A nanobody against a Pseudonocardia helix-turn-helix protein

The starting design is a nanobody that sets all three CDR loops against an HTH cro/C1-type domain-containing protein from Pseudonocardia.

Target: MNLLRLRFTHPDNLTDSEILMAASDLRSDHYRLRPQDVARIVEAVRRRHDLTAREIATLTGYPLRTVFRILRQR

Starting design: QVQLQESGGGLVQPGGSLRLSCAASGFTSDIFMMGWFRQAPGKEREFVAASLKSGRLTNYADSVKGRFTISTDNAKNTVYLQMNSLNSGDTAVYYCAATTGRDFRGISETGYNYWGQGTQVTVSS

Folding the sequences together gives this model.
């Protein structure tokens, strides 16, 4: 995943591959994403693909409560 | 314990089409994503396509975009790969794979815990 592309690309323009790789990066200790980058990934995934909060939690590795909290922060 | 069974491989002429199927059985409620990988002789296994079991998110290797379509039938725990405009570079053993999400690693094969035995696809003139 190119972190610069993630940080500077509108969420609607991220490809499915970029979303999947970003979700994988969130599960790994090798990458540190800023809170705003995490929120952008979660919002892009939910908005573009109509994913459930549980699907988002599985993709990102975040607890379900954390995903709900992120989604409420419009 | 999840078992995966591929079908639909065979011999096809360049430009032809094939449809692969992969049926999952066993503890299938834990499956999060299913996908396809392929391995040509003497090469490393490579990602082809994957889909959430729900079908809501799909992803393709660049080499197959526009030619291959992955789809799911969630009620039957089955994933399909429609392969069109086949060329000799598509000759390989195609493997179905599944992940429970606990091991999810994006498109990396290391995130897939369950694998089929493979089905041969041969594209010859």
């Amino acid at each position: 995943m190119n972190l610069l592309r993630l940080r500077f690309t509108h969420p609607d323009n991220l490809t499915d591959s970029e979303i999947l790789m970003a979700a994988s990066d969130l599960r790994s200790d090798h990458y540190r994403l800023r809170p705003q980058d995490v929120a952008r990934i979660v919002e892009a995934v939910r908005r573009r693909h109509d994913l459930t909060a549980r699907e988002i939690a599985t993709l990102t590795g975040y607890p379900l409560r954390t995903v709900f909290r992120i989604l409420r922060q419009r | 314990q999840v078992q995966l069974q591929e079908s639909g491989g065979g011999l096809v002429q360049p430009g032809g089409s094939l449809r692969l199927s992969c049926a999952a059985s066993g503890f299938t409620s834990d499956i999060f994503m299913m996908g396809w990988f392929r391995q040509a002789p003497g090469k490393e296994r490579e990602f082809v396509a994957a889909s959430l079991k729900s079908g809501r998110l799909t992803n393709y290797a660049d080499s197959v975009k526009g030619r291959f379509t992955i789809s799911t039938d969630n009620a039957k725990n089955t994933v399909y790969l429609q392969m069109n405009s086949l060329n000799s570079g598509d000759t390989a053993v195609y493997y179905c794979a599944a992940t429970t999400g606990r091991d999810f690693r994006g498109i990396s094969e290391t995130g897939y815990n369950y694998w089929g035995q493979g089905t041969q696809v041969t594209v010859s003139s």

Numbering is sequential along each chain rather than by antibody convention. Every structure and binding outcome here is a computed prediction, not a measurement.

In CDR1, F32 rests on target T58 and L59. In CDR2, S54 and R56 engage target E55, L52 and R56 lie against target L51, and L57 and N59 cover target L20. In CDR3, F104 meets target L20, R27 and L59, while the backbones of G101 and R102 hydrogen-bond to R27. Each round mutates the incumbent, the best design so far.

1. F32D and R56V replace the ring on target T58 and L59 and the arginine that forms a salt bridge with target E55. Predicted affinity declines steeply from the incumbent. No reliable pose emerges, plausibly because a charge now faces a nonpolar patch and valine cannot pair with glutamate.

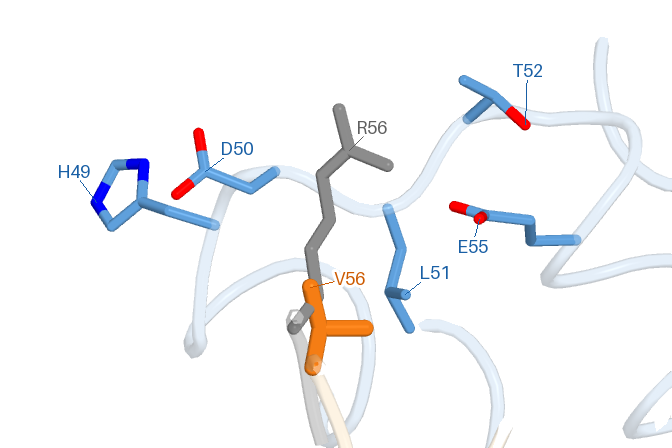
R56V near target L51 and E55, with the old side chain gray, the new one orange and target residues blue, as in all close-ups. Throughout, dashed lines are the polar contacts of just the one model drawn; only those that persist from model to model count as bonds in the text.

2. R56M and R102I remove the E55 partner and an arginine whose backbone bonds to target R27. The variant shows greatly reduced predicted binding. Its placement is uncertain; methionine offers length without charge, though R102I may share the blame.

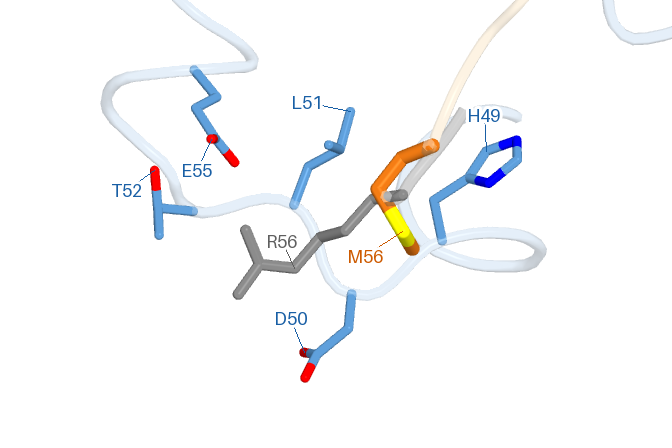
R56M near target L51 and E55.

3. D30S alters a residue with no steady target contact, and G101A the glycine bonded to target R27. The binder is now predicted to bind far more readily, and this variant becomes the incumbent. S30 stays free, while A101 rests on target T58. F104 also reaches that threonine and I107 gains target L20, although R102 loses its bond to R27. The added methyl may fill a gap and steady CDR3, but neither mutation is tested alone.

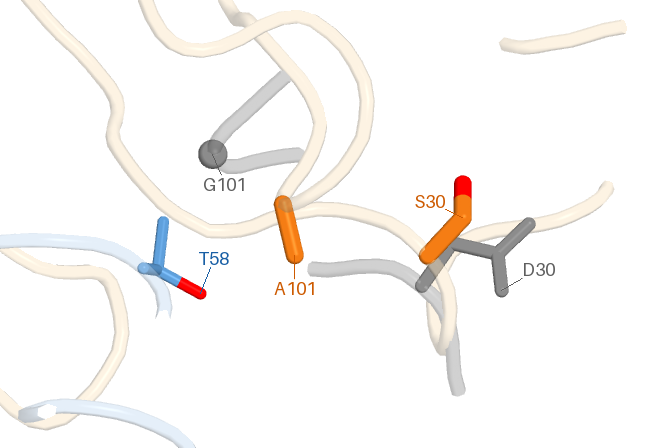
G101A and D30S, with target T58.

4. F32L changes the ring against target E55, T58 and L59; I107L changes a residue against target L20, M21 and S24. In the model, the binder appears to hold much less tightly. L32 keeps only L59, and L107 shifts to target S17 and L20, losing the backbone bond to S24. Shape seems to matter as well as hydrophobicity.

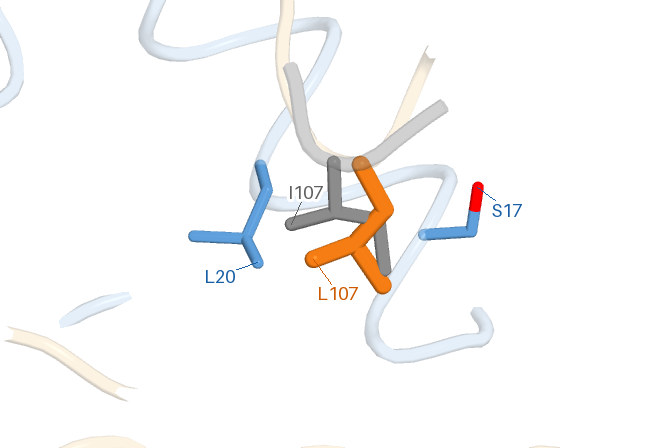
I107L with target S17 and L20, the old binder laid onto the new pose.

5. M33F enlarges a residue resting on target L20, and L52S shrinks one that grazes target L20, L51, E55 and L59. Predicted binding moves sharply downward. The model cannot settle on a pose; the ring may crowd L20, or serine may leave nonpolar surface uncovered.

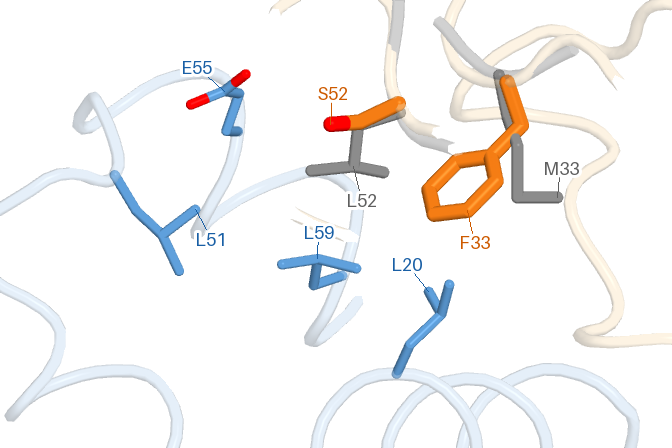
L52S and M33F on the earlier pose, with target L20, L51, E55 and L59.

6. R56F replaces the arginine that now bonds to target R48 and D50 as well as E55; T58E changes a binder threonine skimming target D16, S17 and L20. Computed affinity falls far below the incumbent's. No dependable pose remains. Phenylalanine cannot form the salt bridge, and glutamate may repel D16.

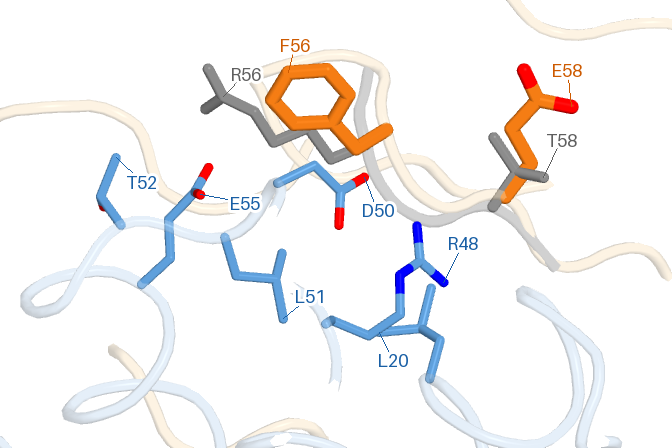
R56F and T58E on the earlier pose, with target L20, D50, L51 and E55.

7. R56H changes the same arginine, and A101K the alanine against target T58. The variant shows much weaker predicted binding. Its position is unresolved, perhaps because histidine is short and mostly neutral, or because lysine overfills the alanine's space.

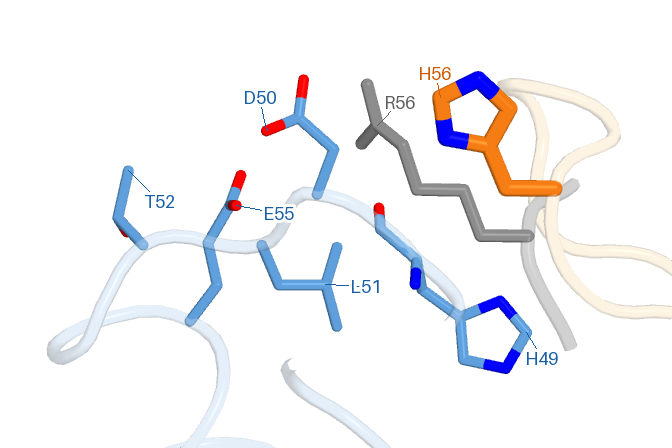
R56H near target D50, L51 and E55.

8. L57I reshapes a leucine lying on target D16, L20 and L51, and R105D reverses a charge at the edge of target S24, R27 and S28. The binder is expected to bind far less readily. No clear pose forms. Branching nearer the backbone may spoil the fit at 57, though the charge reversal could also contribute.

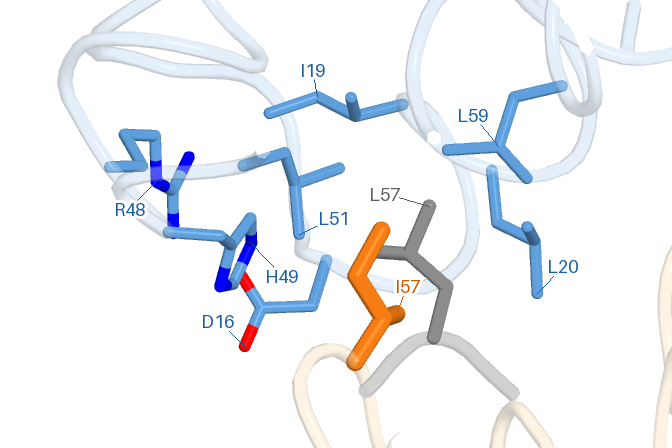
L57I among target D16, I19, L20 and L51.

9. L52D and L57D put acids in place of two leucines around target L20 and L51. With both, the modelled grip appears far looser. The binder finds no convincing position, probably because the carboxylates face nonpolar surface flanked by target D16 and E55.

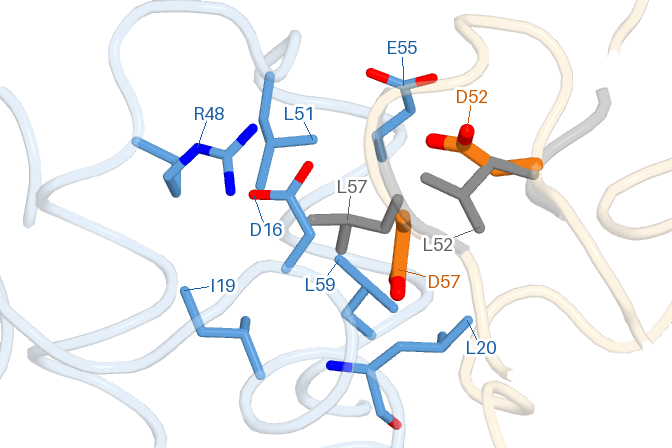
L57D and L52D on the earlier pose, with target D16, L20, L51 and E55.

10. F32L again replaces the ring on target E55, T58 and L59, now with T58K at the binder threonine near target D16 and S17. The predicted direction is steeply downward. L32 merely brushes target T58 and L59, and K58 forms no salt bridge with D16. Both F32L variants lose coverage, suggesting that leucine is too small here.

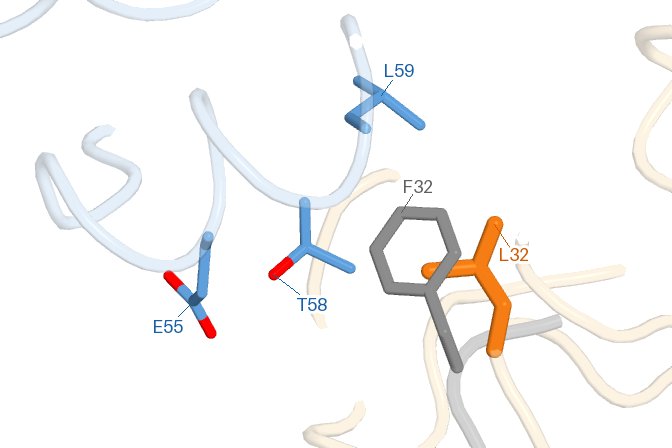
F32L with target E55, T58 and L59.

11. S30D restores the aspartate at a position without steady contact, and A101S adds a hydroxyl to the alanine on target T58. Predicted affinity drops well below the incumbent's. The pose becomes unreliable. Position 101 may prefer a plain methyl, but the two positions again change together.

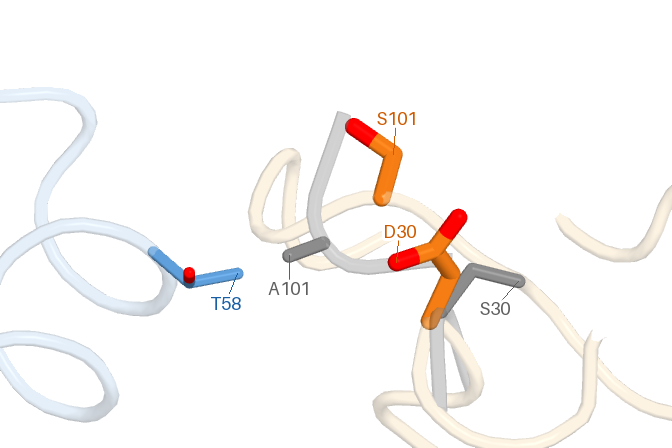
A101S and S30D on the earlier pose, with target T58.

12. S108K and T110S alter two CDR3 residues with no steady target contact. The variant shows improved predicted binding and becomes the incumbent. K108 only grazes target S24 and S110 remains free, so direct contacts do not explain the gain.

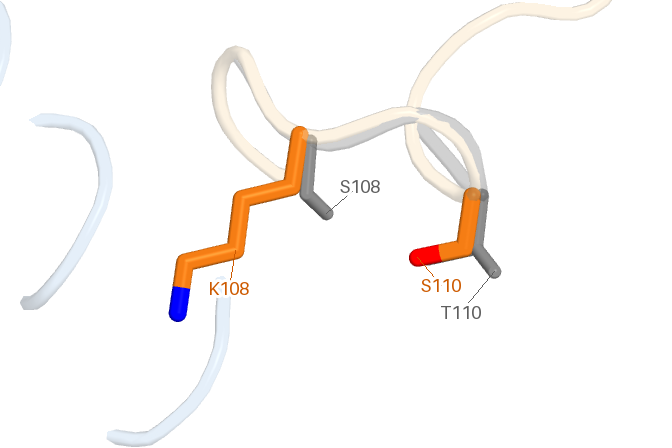
S108K and T110S, with no target residue close enough to draw.

13. L52H changes the leucine lightly touching target L20, L51, E55 and L59; R105E changes an arginine close to the like charge of target R27. The binder is predicted to engage much less readily. No trustworthy pose appears, despite the seemingly helpful charge reversal. Histidine may be a poor fit, or R105 may have a role its contacts do not reveal.

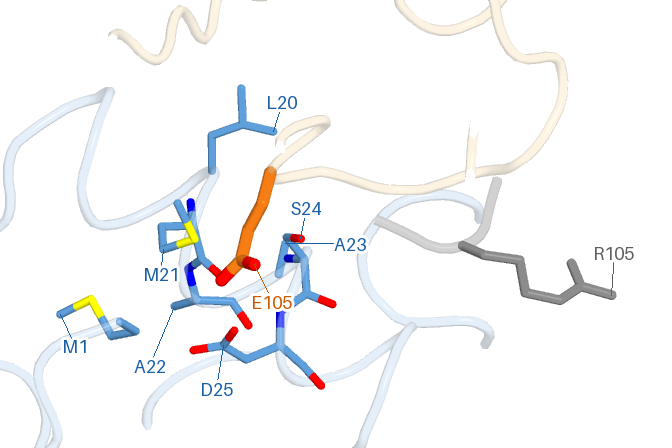
R105E on the earlier pose, with target M21, S24 and D25.

14. L52F enlarges that leucine, and F104Y adds a hydroxyl to the ring against target R27, T58 and L59. Modelled binding appears much less tight. F52 makes fuller contact with target L51, E55 and L59, but Y104 no longer lies along R27, though its backbone bond survives. Binder T58 also loses a backbone bond to target S17, so added bulk may displace CDR2.

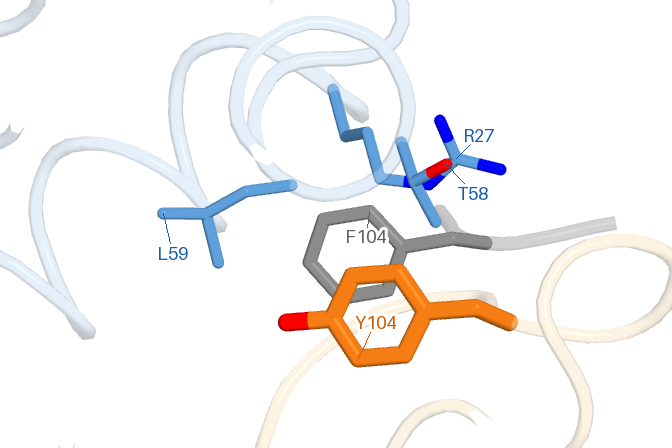
F104Y with target R27, T58 and L59.

15. S54Y replaces the serine hydrogen-bonded to target E55, and G106T a glycine just touching target S24 and R27. Expected binding turns sharply downward. The complex has no well-defined arrangement; either site may lack room, or the loop may need glycine's flexibility.

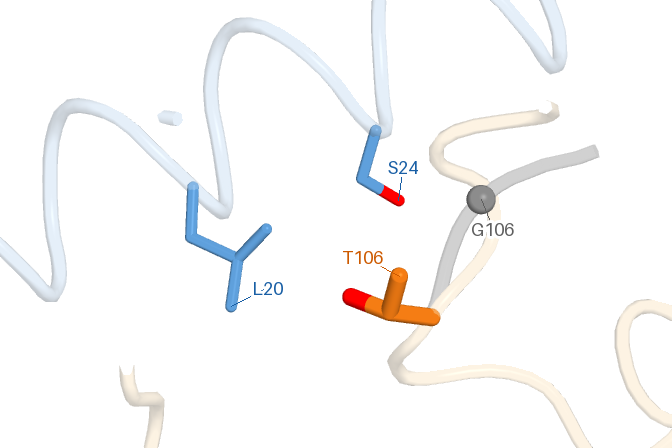
G106T on the earlier pose, with target L20 and S24.

16. L57M changes the leucine on target D16, I19, L20 and L51, and F104H the ring on target R27, T58 and L59. Computed affinity declines greatly. M57 trades D16 and I19 for target H49 and L59, while H104 adds hydrogen bonds around R27, T58 and L59. R56 loses its bonds to target R48 and D50. The new polar contacts apparently do not repay the disturbed fit.

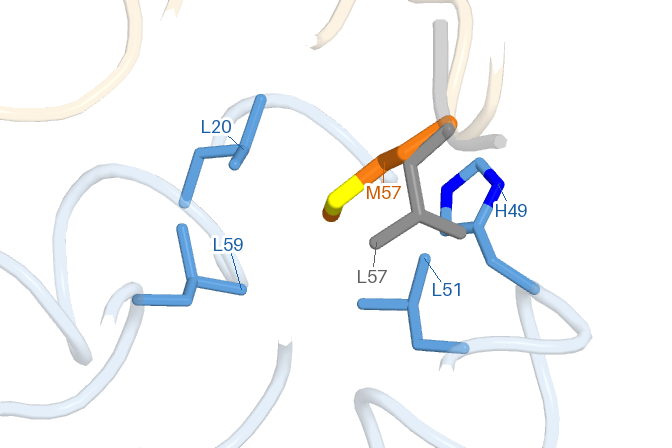
L57M with target L20, H49, L51 and L59, the old binder laid onto the new pose.

17. L57F and A101H put rings in place of the same leucine and the alanine on target T58. The variant shows far poorer predicted binding. It cannot be placed with confidence, and crowding at either site is a likely cause.

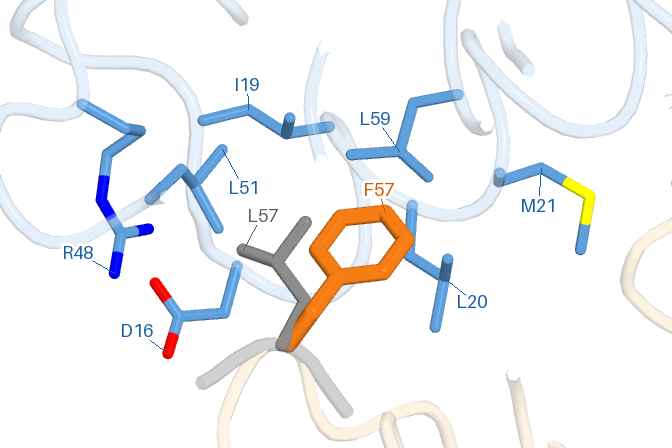
L57F on the earlier pose, with target D16, I19, L20 and L51.

18. N59I replaces an asparagine that hydrogen-bonds to the side chain and backbone of target S17; R105Y replaces the arginine near target R27. The binder is predicted to bind far less readily. I59 keeps only a contact with target L20, and Y105 skims target S24 and S28. Losing the S17 bonds may loosen CDR2, since L57 also leaves target I19 and L51.

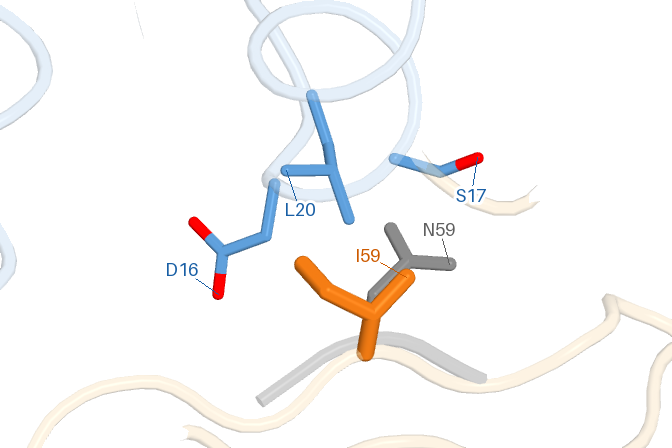
N59I with target D16, S17 and L20, the old binder laid onto the new pose.

The best design comes from round 12 and carries D30S, G101A, S108K and T110S. Its interface is modelled with confidence, and its predicted binding is far better than the starting design's.

Final design: QVQLQESGGGLVQPGGSLRLSCAASGFTSSIFMMGWFRQAPGKEREFVAASLKSGRLTNYADSVKGRFTISTDNAKNTVYLQMNSLNSGDTAVYYCAATTARDFRGIKESGYNYWGQGTQVTVSS

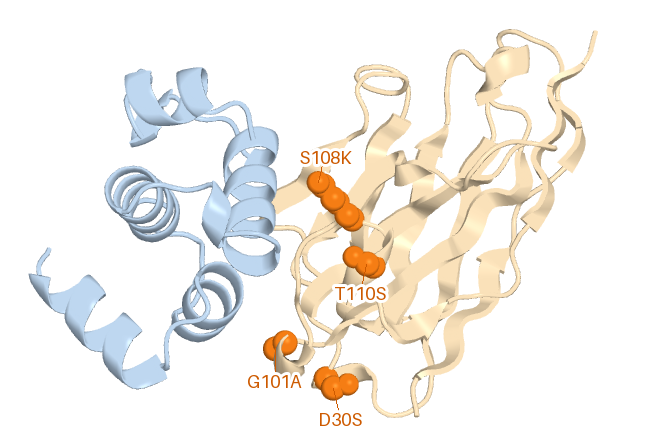
The final complex, target pale blue and binder pale orange, with side chains that differ from the start as orange spheres.

The predictions favor closely fitted nonpolar side chains over two neighbouring patches, though paired mutations leave individual contributions uncertain. Target T58 and L59 take the phenylalanines at binder 32 and 104, with a small alanine at 101 against the threonine. Target L20 takes M33, L57 and I107, with L52 in light contact. Around these patches the predictions favor specific polar partners: R56 and S54 for target E55, N59 for target S17, and CDR3 backbone bonds to target S24 and R27.

They argue against removing the charge at binder 56, putting acids on the nonpolar patches, and adding bulk at snug sites. Even conservative swaps at 32, 57, 104 and 107 occur only in much poorer variants, as do all replacements of R105. The favored changes are small ones beside the core, or changes outside it, that leave its main side chains in place.